Nanobody variants against a Burkholderiales BMC domain-containing protein

A phenylalanine, second from the end of the chain, sits in the hydrophobic tail of the target, a BMC domain-containing protein from Burkholderiales. The site spans this tail and neighboring strands that mix nonpolar and charged side chains.

Target sequence: MADNAYGFLEVKGLVTAVVAADAMVKSAYVRLQAQIQTDPGLITLVVAGDIGACSAAVEAGRTAALGVGEVLSDRVMGRPDPGIDLFF

Starting nanobody: EVQLVESGGGLVQPGGSLTLSCAASGFPVSGAFLAWYRQAPGKKRELVAFITLSGGTFYMDSVKGRFTISRDNAKNSVYLQMNSLRAEDTAVYYCAALSPDLGRPSWGQGTLVTVSS

Here is the predicted structure of the unmutated complex.
């Protein structure tokens, strides 16, 4: 019940992903739900929490990631329906 | 109204090729996570290929190097190019989309691919 949103942050490379993930979970009350590796060397970080927490986490993760590498996309999704886990 | 419509399935011999198409309406494919799933009779639905908002791709191991997912933003469509088809690729293939702005996955009706001699 505490989780009603997902945050997504897509970065290039593992180092940037670790830095971003650390910032996300330390900055807001979110859980790291998934790390999705895609070609070419991209990682999508998925966090779960309430919508305010996901927004804060994505912002913190984006800022941290830009300090060491590239951010390719970021989004926040509220009120996901059942079946979203087909993608995570 | 969100809609995904698959086409391009059919009967093909082993070693052959097919291109599956998925026409989307109601949302831009450029803003969505997109996937192809397949389900063989009596089997669980399985992820075949996946493409992220930035164009990152993933393929299940058994199709890597043979299948290619792509997105055409101008036609608002998703494709699965299937080469070197094998009998084990026989399944109903489903296009799926997750648009973060809509907050729910969408599924097509499926298109049947049969690989048989």
């Amino acid at each position: 019940m505490a989780d009603n949103a997902y945050g997504f942050l897509e970065v290039k490379g593992l180092v940037t992903a670790v830095v971003a993930a650390d910032a996300m979970v330390k900055s807001a009350y979110v859980r790291l739900q998934a790390q999705i590796q895609t070609d070419p060397g991209l990682i999508t970080l998925v966090v779960a929490g309430d919508i305010g927490a996901c927004s804060a986490a994505v912002e913190a993760g984006r800022t941290a990631a830009l300090g060491v590498g590239e951010v390719l996309s970021d989004r926040v999704m509220g009120r996901p329906d059942p079946g979203i886990d087909l993608f995570f | 109204e969100v809609q995904l419509v698959e086409s391009g399935g059919g009967l093909v011999q082993p070693g052959g090729s097919l291109t599956l198409s998925c026409a989307a309406s109601g949302f831009p494919v450029s803003g969505a996570f997109l996937a192809w799933y397949r389900q063989a009779p009596g089997k669980k639905r399985e992820l075949v290929a996946f493409i992220t908002l930035s164009g990152g791709t993933f393929y299940m191991d058994s199709v890597k190097g043979r299948f290619t997912i792509s997105r055409d933003n101008a036609k608002n469509s998703v494709y699965l190019q299937m080469n070197s088809l094998r009998a084990e690729d026989t399944a109903v293939y489903y296009c799926a989309a997750l648009s973060p702005d809509l907050g729910r996955p969408s599924w097509g009706q499926g298109t049947l691919v049969t690989v048989s001699s």

Every structure here is a model, and every outcome reflects a computed assessment of the interface, with no affinity measured. Residues are numbered sequentially along each chain, without an antibody numbering scheme. All mutations are in the binder, and each variant is made from and compared with the running best.

T52S, in CDR2, is strongly favored by the calculation and becomes the running best. Serine keeps the hydrogen bond to target E10 but gives up threonine's packing against target T38. Binder F33, L53 and P100 gain contacts with target F88, R75 and F8, respectively, which suggests that removing a methyl group lets the surrounding loops settle closer.

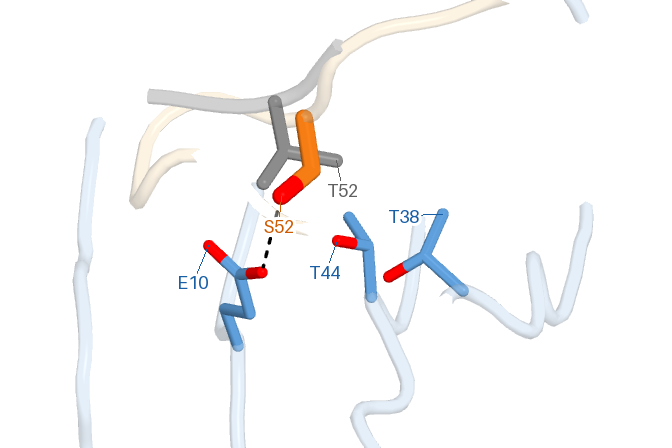
T52S beside target E10, T38 and T44, with the old side chain gray, the new one orange and target residues blue. Only one of the repeated predictions is pictured each time, with dashes for its possible hydrogen bonds; the text counts only contacts that most of the models share.

F58K, also in CDR2, ranks higher and is carried forward. Phenylalanine only grazes target Q37 and T38, and lysine is just as loosely placed against those two and I36. The contacts do not explain the gain.

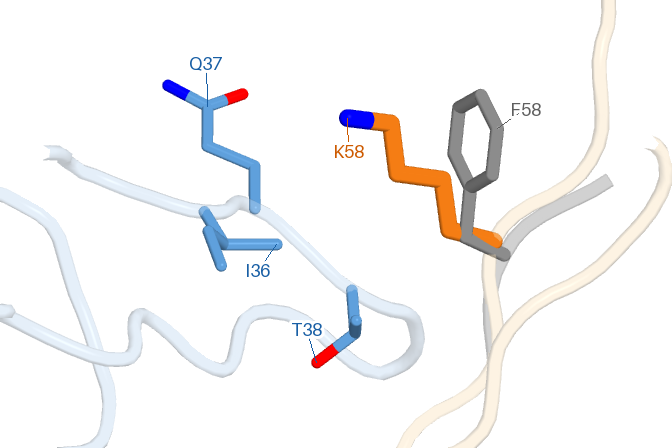
F58K near target I36, Q37 and T38.

P105L, in CDR3, is predicted to be helpful and joins the running best. Proline lies against target G83 and F87, whereas leucine meets I84 and F87. Binder A35 and Y37 also gain packing with target F87, and binder F50 with target F88. Better nonpolar coverage of the tail may outweigh the losses, which include the hydrogen bond from binder Y37 to the target L86 backbone.

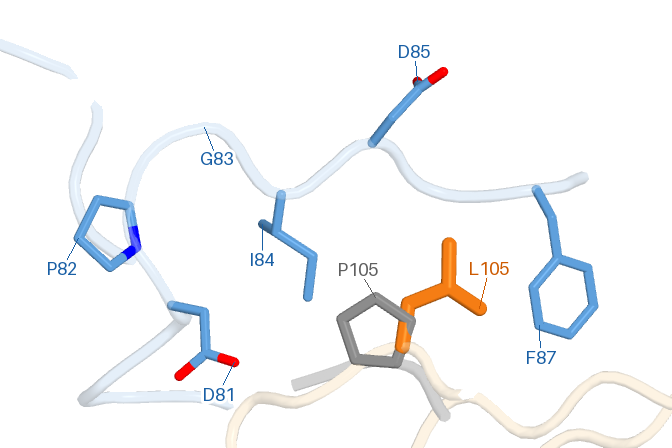
P105L with target G83, I84 and F87.

S54A, in CDR2, is predicted to be harmless but no improvement, so serine stays. Alanine loses the side-chain hydrogen bond to target E10 and rests against that residue instead, keeping the backbone hydrogen bond and the contact with target L72. The hydroxyl appears dispensable.

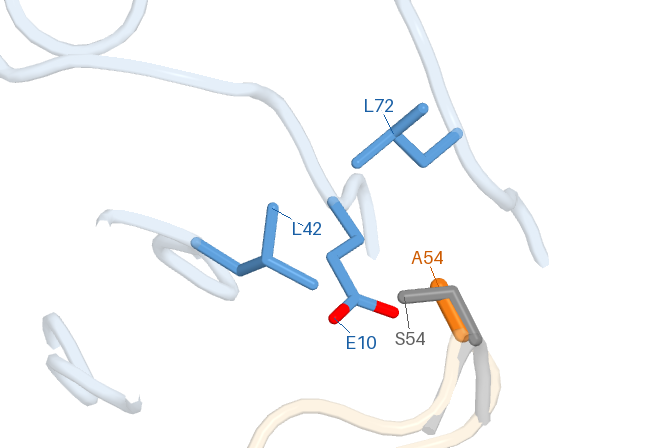
S54A with target E10, L42 and L72.

A96Y, at the base of CDR3, ranks about level and is not kept. Alanine scarcely reaches target F87, while tyrosine hydrogen-bonds to the target L86 backbone and contacts F88. However, binder A35, Y37 and F50 all lose their packing with target F87, so the gains and losses may cancel.

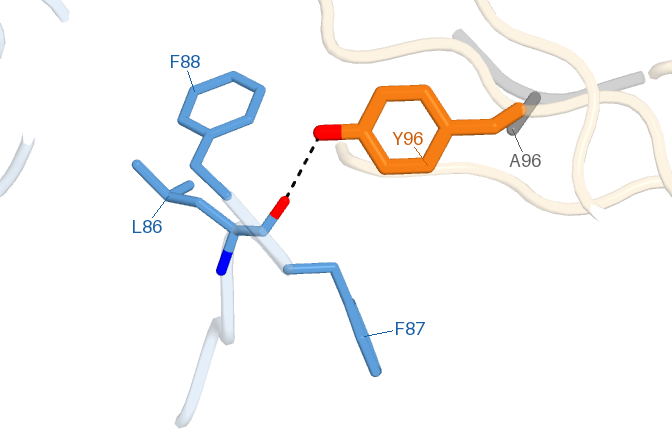
A96Y beside target L86, F87 and F88.

L105Y ranks lower, and leucine remains. Tyrosine still meets target I84 and F87, adding contact with G83 and a backbone hydrogen bond to D81. Binder Y37, F50 and L98 each lose a contact with the tail, so the larger ring probably disturbs its neighbors' fit.

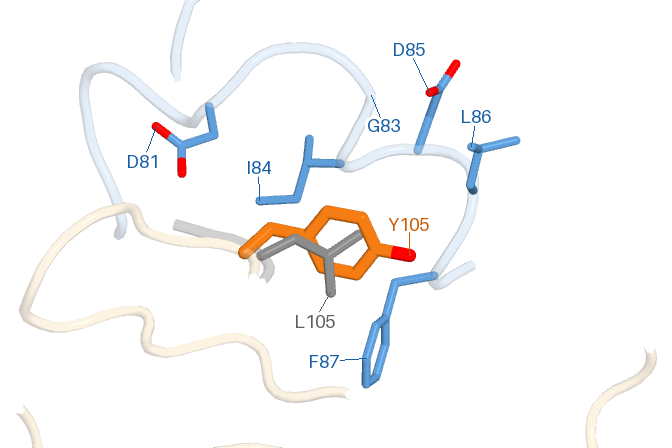
L105Y with target D81, G83, I84 and F87.

G103M, in CDR3, is disfavored by the calculation and dropped. The glycine backbone hydrogen-bonds to the backbone of target D81. Methionine trades this for contact with target G78, and binder R104 loses its salt bridge to target D81. Glycine may allow a loop shape that supports both polar links.

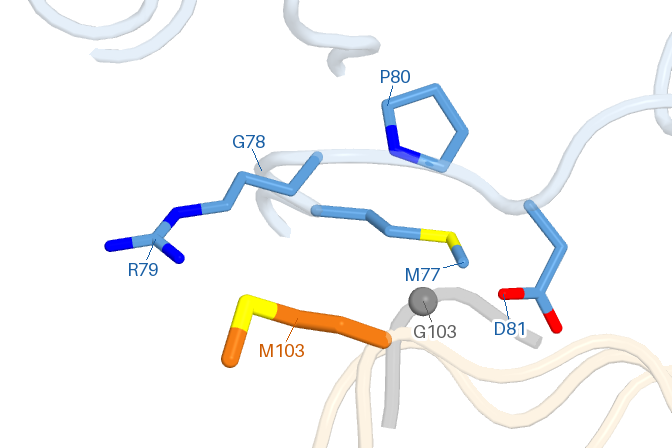
G103M near target G78 and D81.

L53Q, in CDR2, ranks far lower and is set aside. Leucine lies against target S73 and R75, whereas glutamine only brushes them and E10. Binder F33 also loses target F88. Although the neighbors are polar, their carbon atoms likely offer a surface better suited to leucine than to an amide.

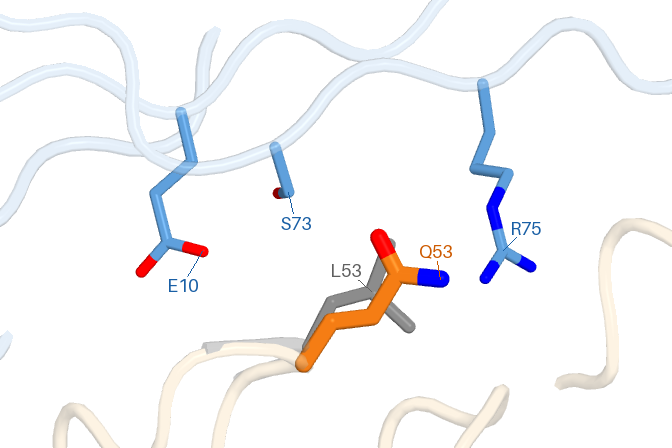
L53Q with target E10, S73 and R75.

With T57Q, in CDR2, the ranking hardly moves and the running best stands. Both residues make the same backbone-to-backbone hydrogen bond with target D39, which plausibly explains why the swap matters so little.

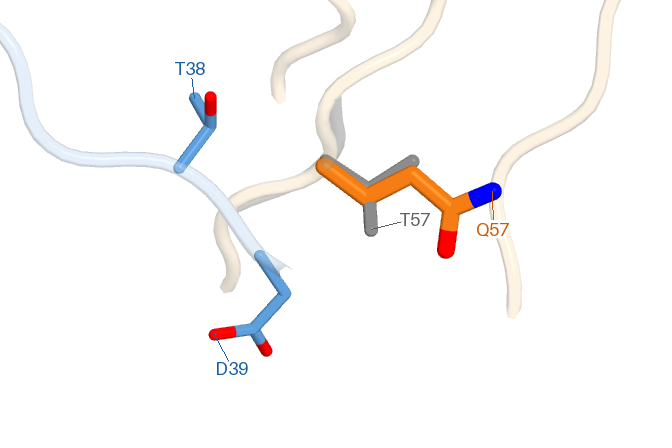
T57Q beside target T38 and D39.

L98Y, in CDR3, is predicted to be very harmful and is not adopted. Leucine nestles among target M77, L86, F87 and F88. Tyrosine keeps M77 and F87 but exchanges the other two for target P80 and I84. Binder F33 and F50 lose target F88, and binder G103 loses its bond to target D81, suggesting that the ring is too large for this cluster.

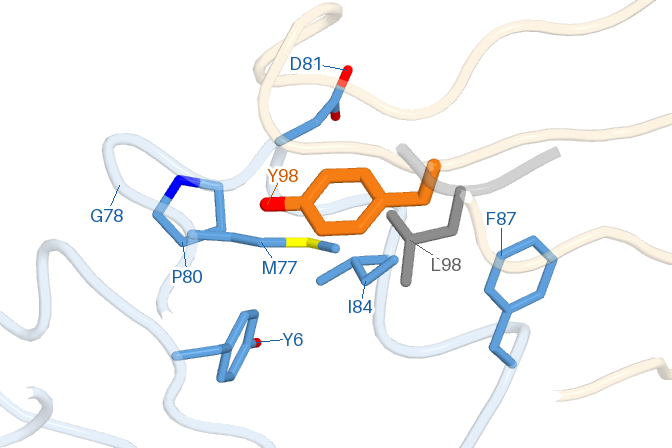
L98Y among target M77, P80, I84 and F87.

F33H, in CDR1, is strongly disfavored, so phenylalanine stays. Its ring contacts target F8, T44 and F88, while histidine contacts F8 and F87. Binder F50 loses target F88 as well. A smaller, more polar ring seems a poor match for this largely aromatic patch, even with a new hydrogen bond from binder S54 to target S73.

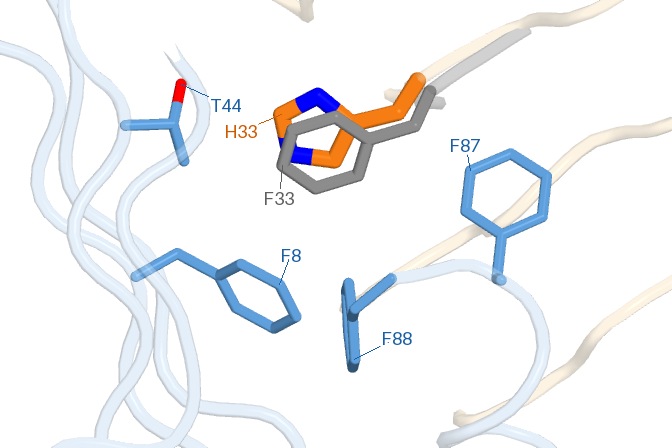
F33H with target F8, T44, F87 and F88.

D101K, in CDR3, is predicted to be neutral and is not carried forward. Aspartate forms a salt bridge with target R75, and lysine finds no lasting partner. The bridge apparently adds little, perhaps because water competes for both charges.

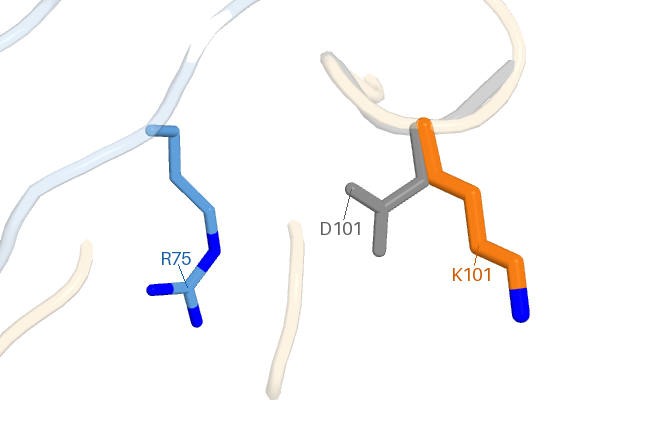
D101K near target R75.

S52Y ranks far below the running best, which keeps serine. The hydrogen bond to target E10 gives way to packing with target I36, T38 and T44 and a hydrogen bond to the F87 backbone. Binder F33 meanwhile loses target T44 and F88. Tyrosine appears to gain its contacts by crowding a neighbor.

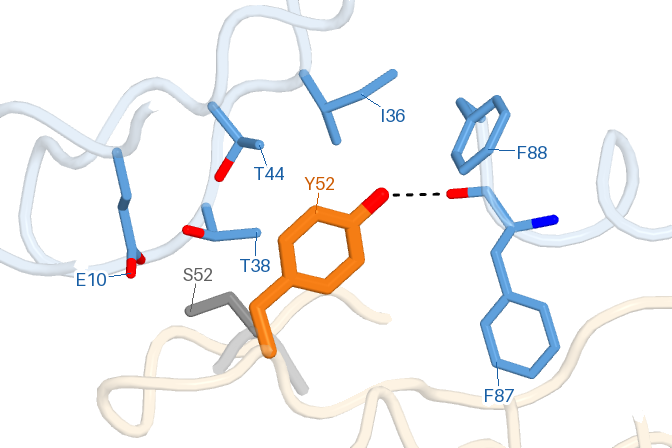
S52Y with target E10, I36, T38, T44 and F87.

P100D, in CDR3, is heavily disfavored by the calculation and discarded. Proline fits against target F8, R75 and M77, but aspartate only skims the latter two and forms no salt bridge with the arginine. Losing both nonpolar surface and proline's restraint on the loop could account for the drop.

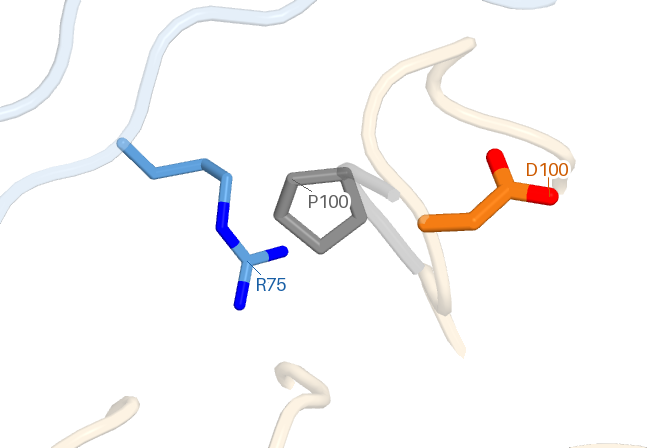
P100D near target R75, with the old binder laid onto the new pose.

R104W, in CDR3, is predicted to be harmful, and arginine is retained. Its salt bridge with target D81 is replaced by a glancing contact, and binder G103 loses its backbone bond to the same aspartate. As with G103M, the two links disappear together, so they may support each other.

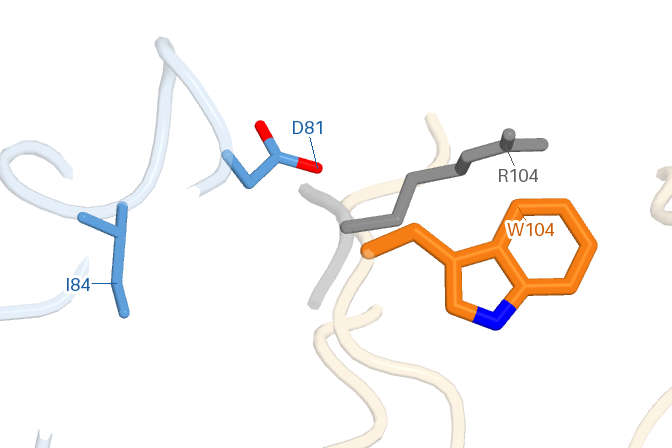
R104W beside target D81 and I84.

S52T, which restores the starting residue, ranks lower and is not kept. Threonine preserves the hydrogen bond to target E10 and adds packing with E10 and T38. Binder F33, Y37 and F50 lose packing with target F88, F87 and I36, respectively, again suggesting that bulk here costs contacts nearby.

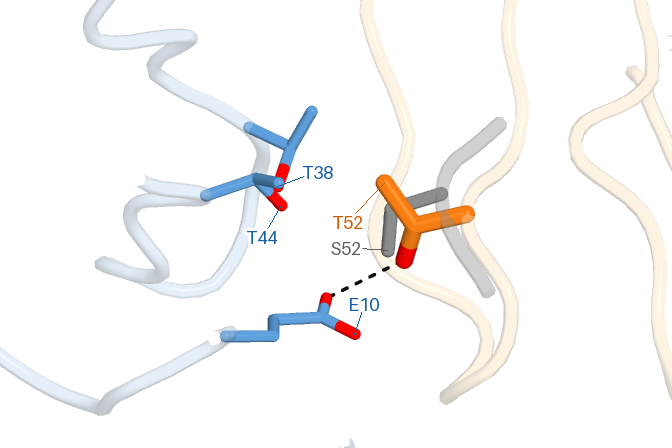
S52T with target E10, T38 and T44.

F33V is predicted to be very harmful and leaves the running best unchanged. Valine contacts only target F87, where phenylalanine spans F8, T44 and F88. Binder F50 and L98 also lose tail contacts. Taken with F33H, this suggests that the position needs both reach and nonpolar character.

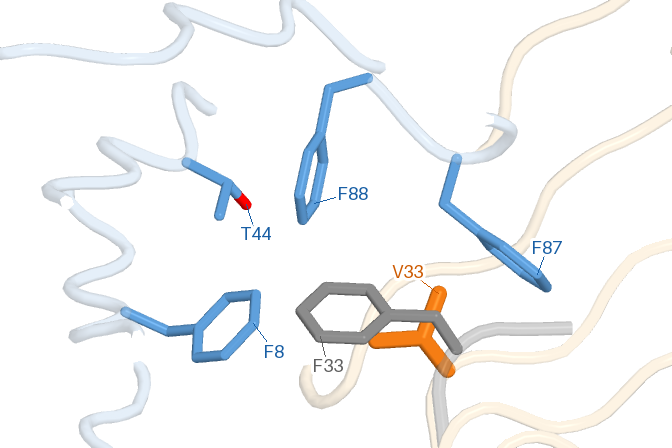
F33V with target F8, T44, F87 and F88.

The best design overall is T52S+F58K+P105L. It ranks far higher than the start, and its interface is predicted with confidence.

Final nanobody: EVQLVESGGGLVQPGGSLTLSCAASGFPVSGAFLAWYRQAPGKKRELVAFISLSGGTKYMDSVKGRFTISRDNAKNSVYLQMNSLRAEDTAVYYCAALSPDLGRLSWGQGTLVTVSS

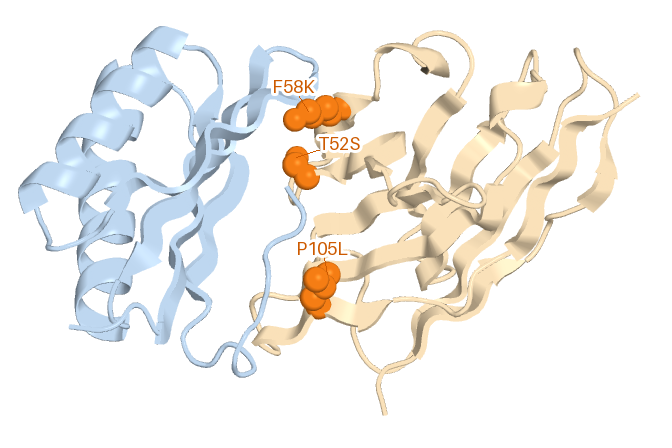
The final complex, with the target pale blue, the binder pale orange and the side chains of T52S+F58K+P105L as orange spheres.

The predictions favor a binder that fits nonpolar side chains closely around target F8, M77 and the tail from I84 to F88. Binder F33, L98, P100 and L105 carry this packing, joined by A35, Y37 and F50, which are not varied. Among the residues tried, the preferences are a large nonpolar ring at 33, proline at 100, leucine over tyrosine at 98 and 105, and leucine at 53 against target S73 and R75.

On the polar side, the calculation favors a small serine at binder position 52 facing target E10, and glycine at 103 with arginine at 104 facing target D81. Lysine is preferred to phenylalanine at 58 for no evident reason, while 54, 57, 96 and 101 each tolerate the one substitution tested. The changes to avoid are added bulk at 52, 98, 103 or 105, polar replacements at 33, 53 or 100, a short side chain at 33, and loss of the arginine at 104. A side chain that gains contacts of its own while pulling its neighbors off the target's tail is not predicted to help.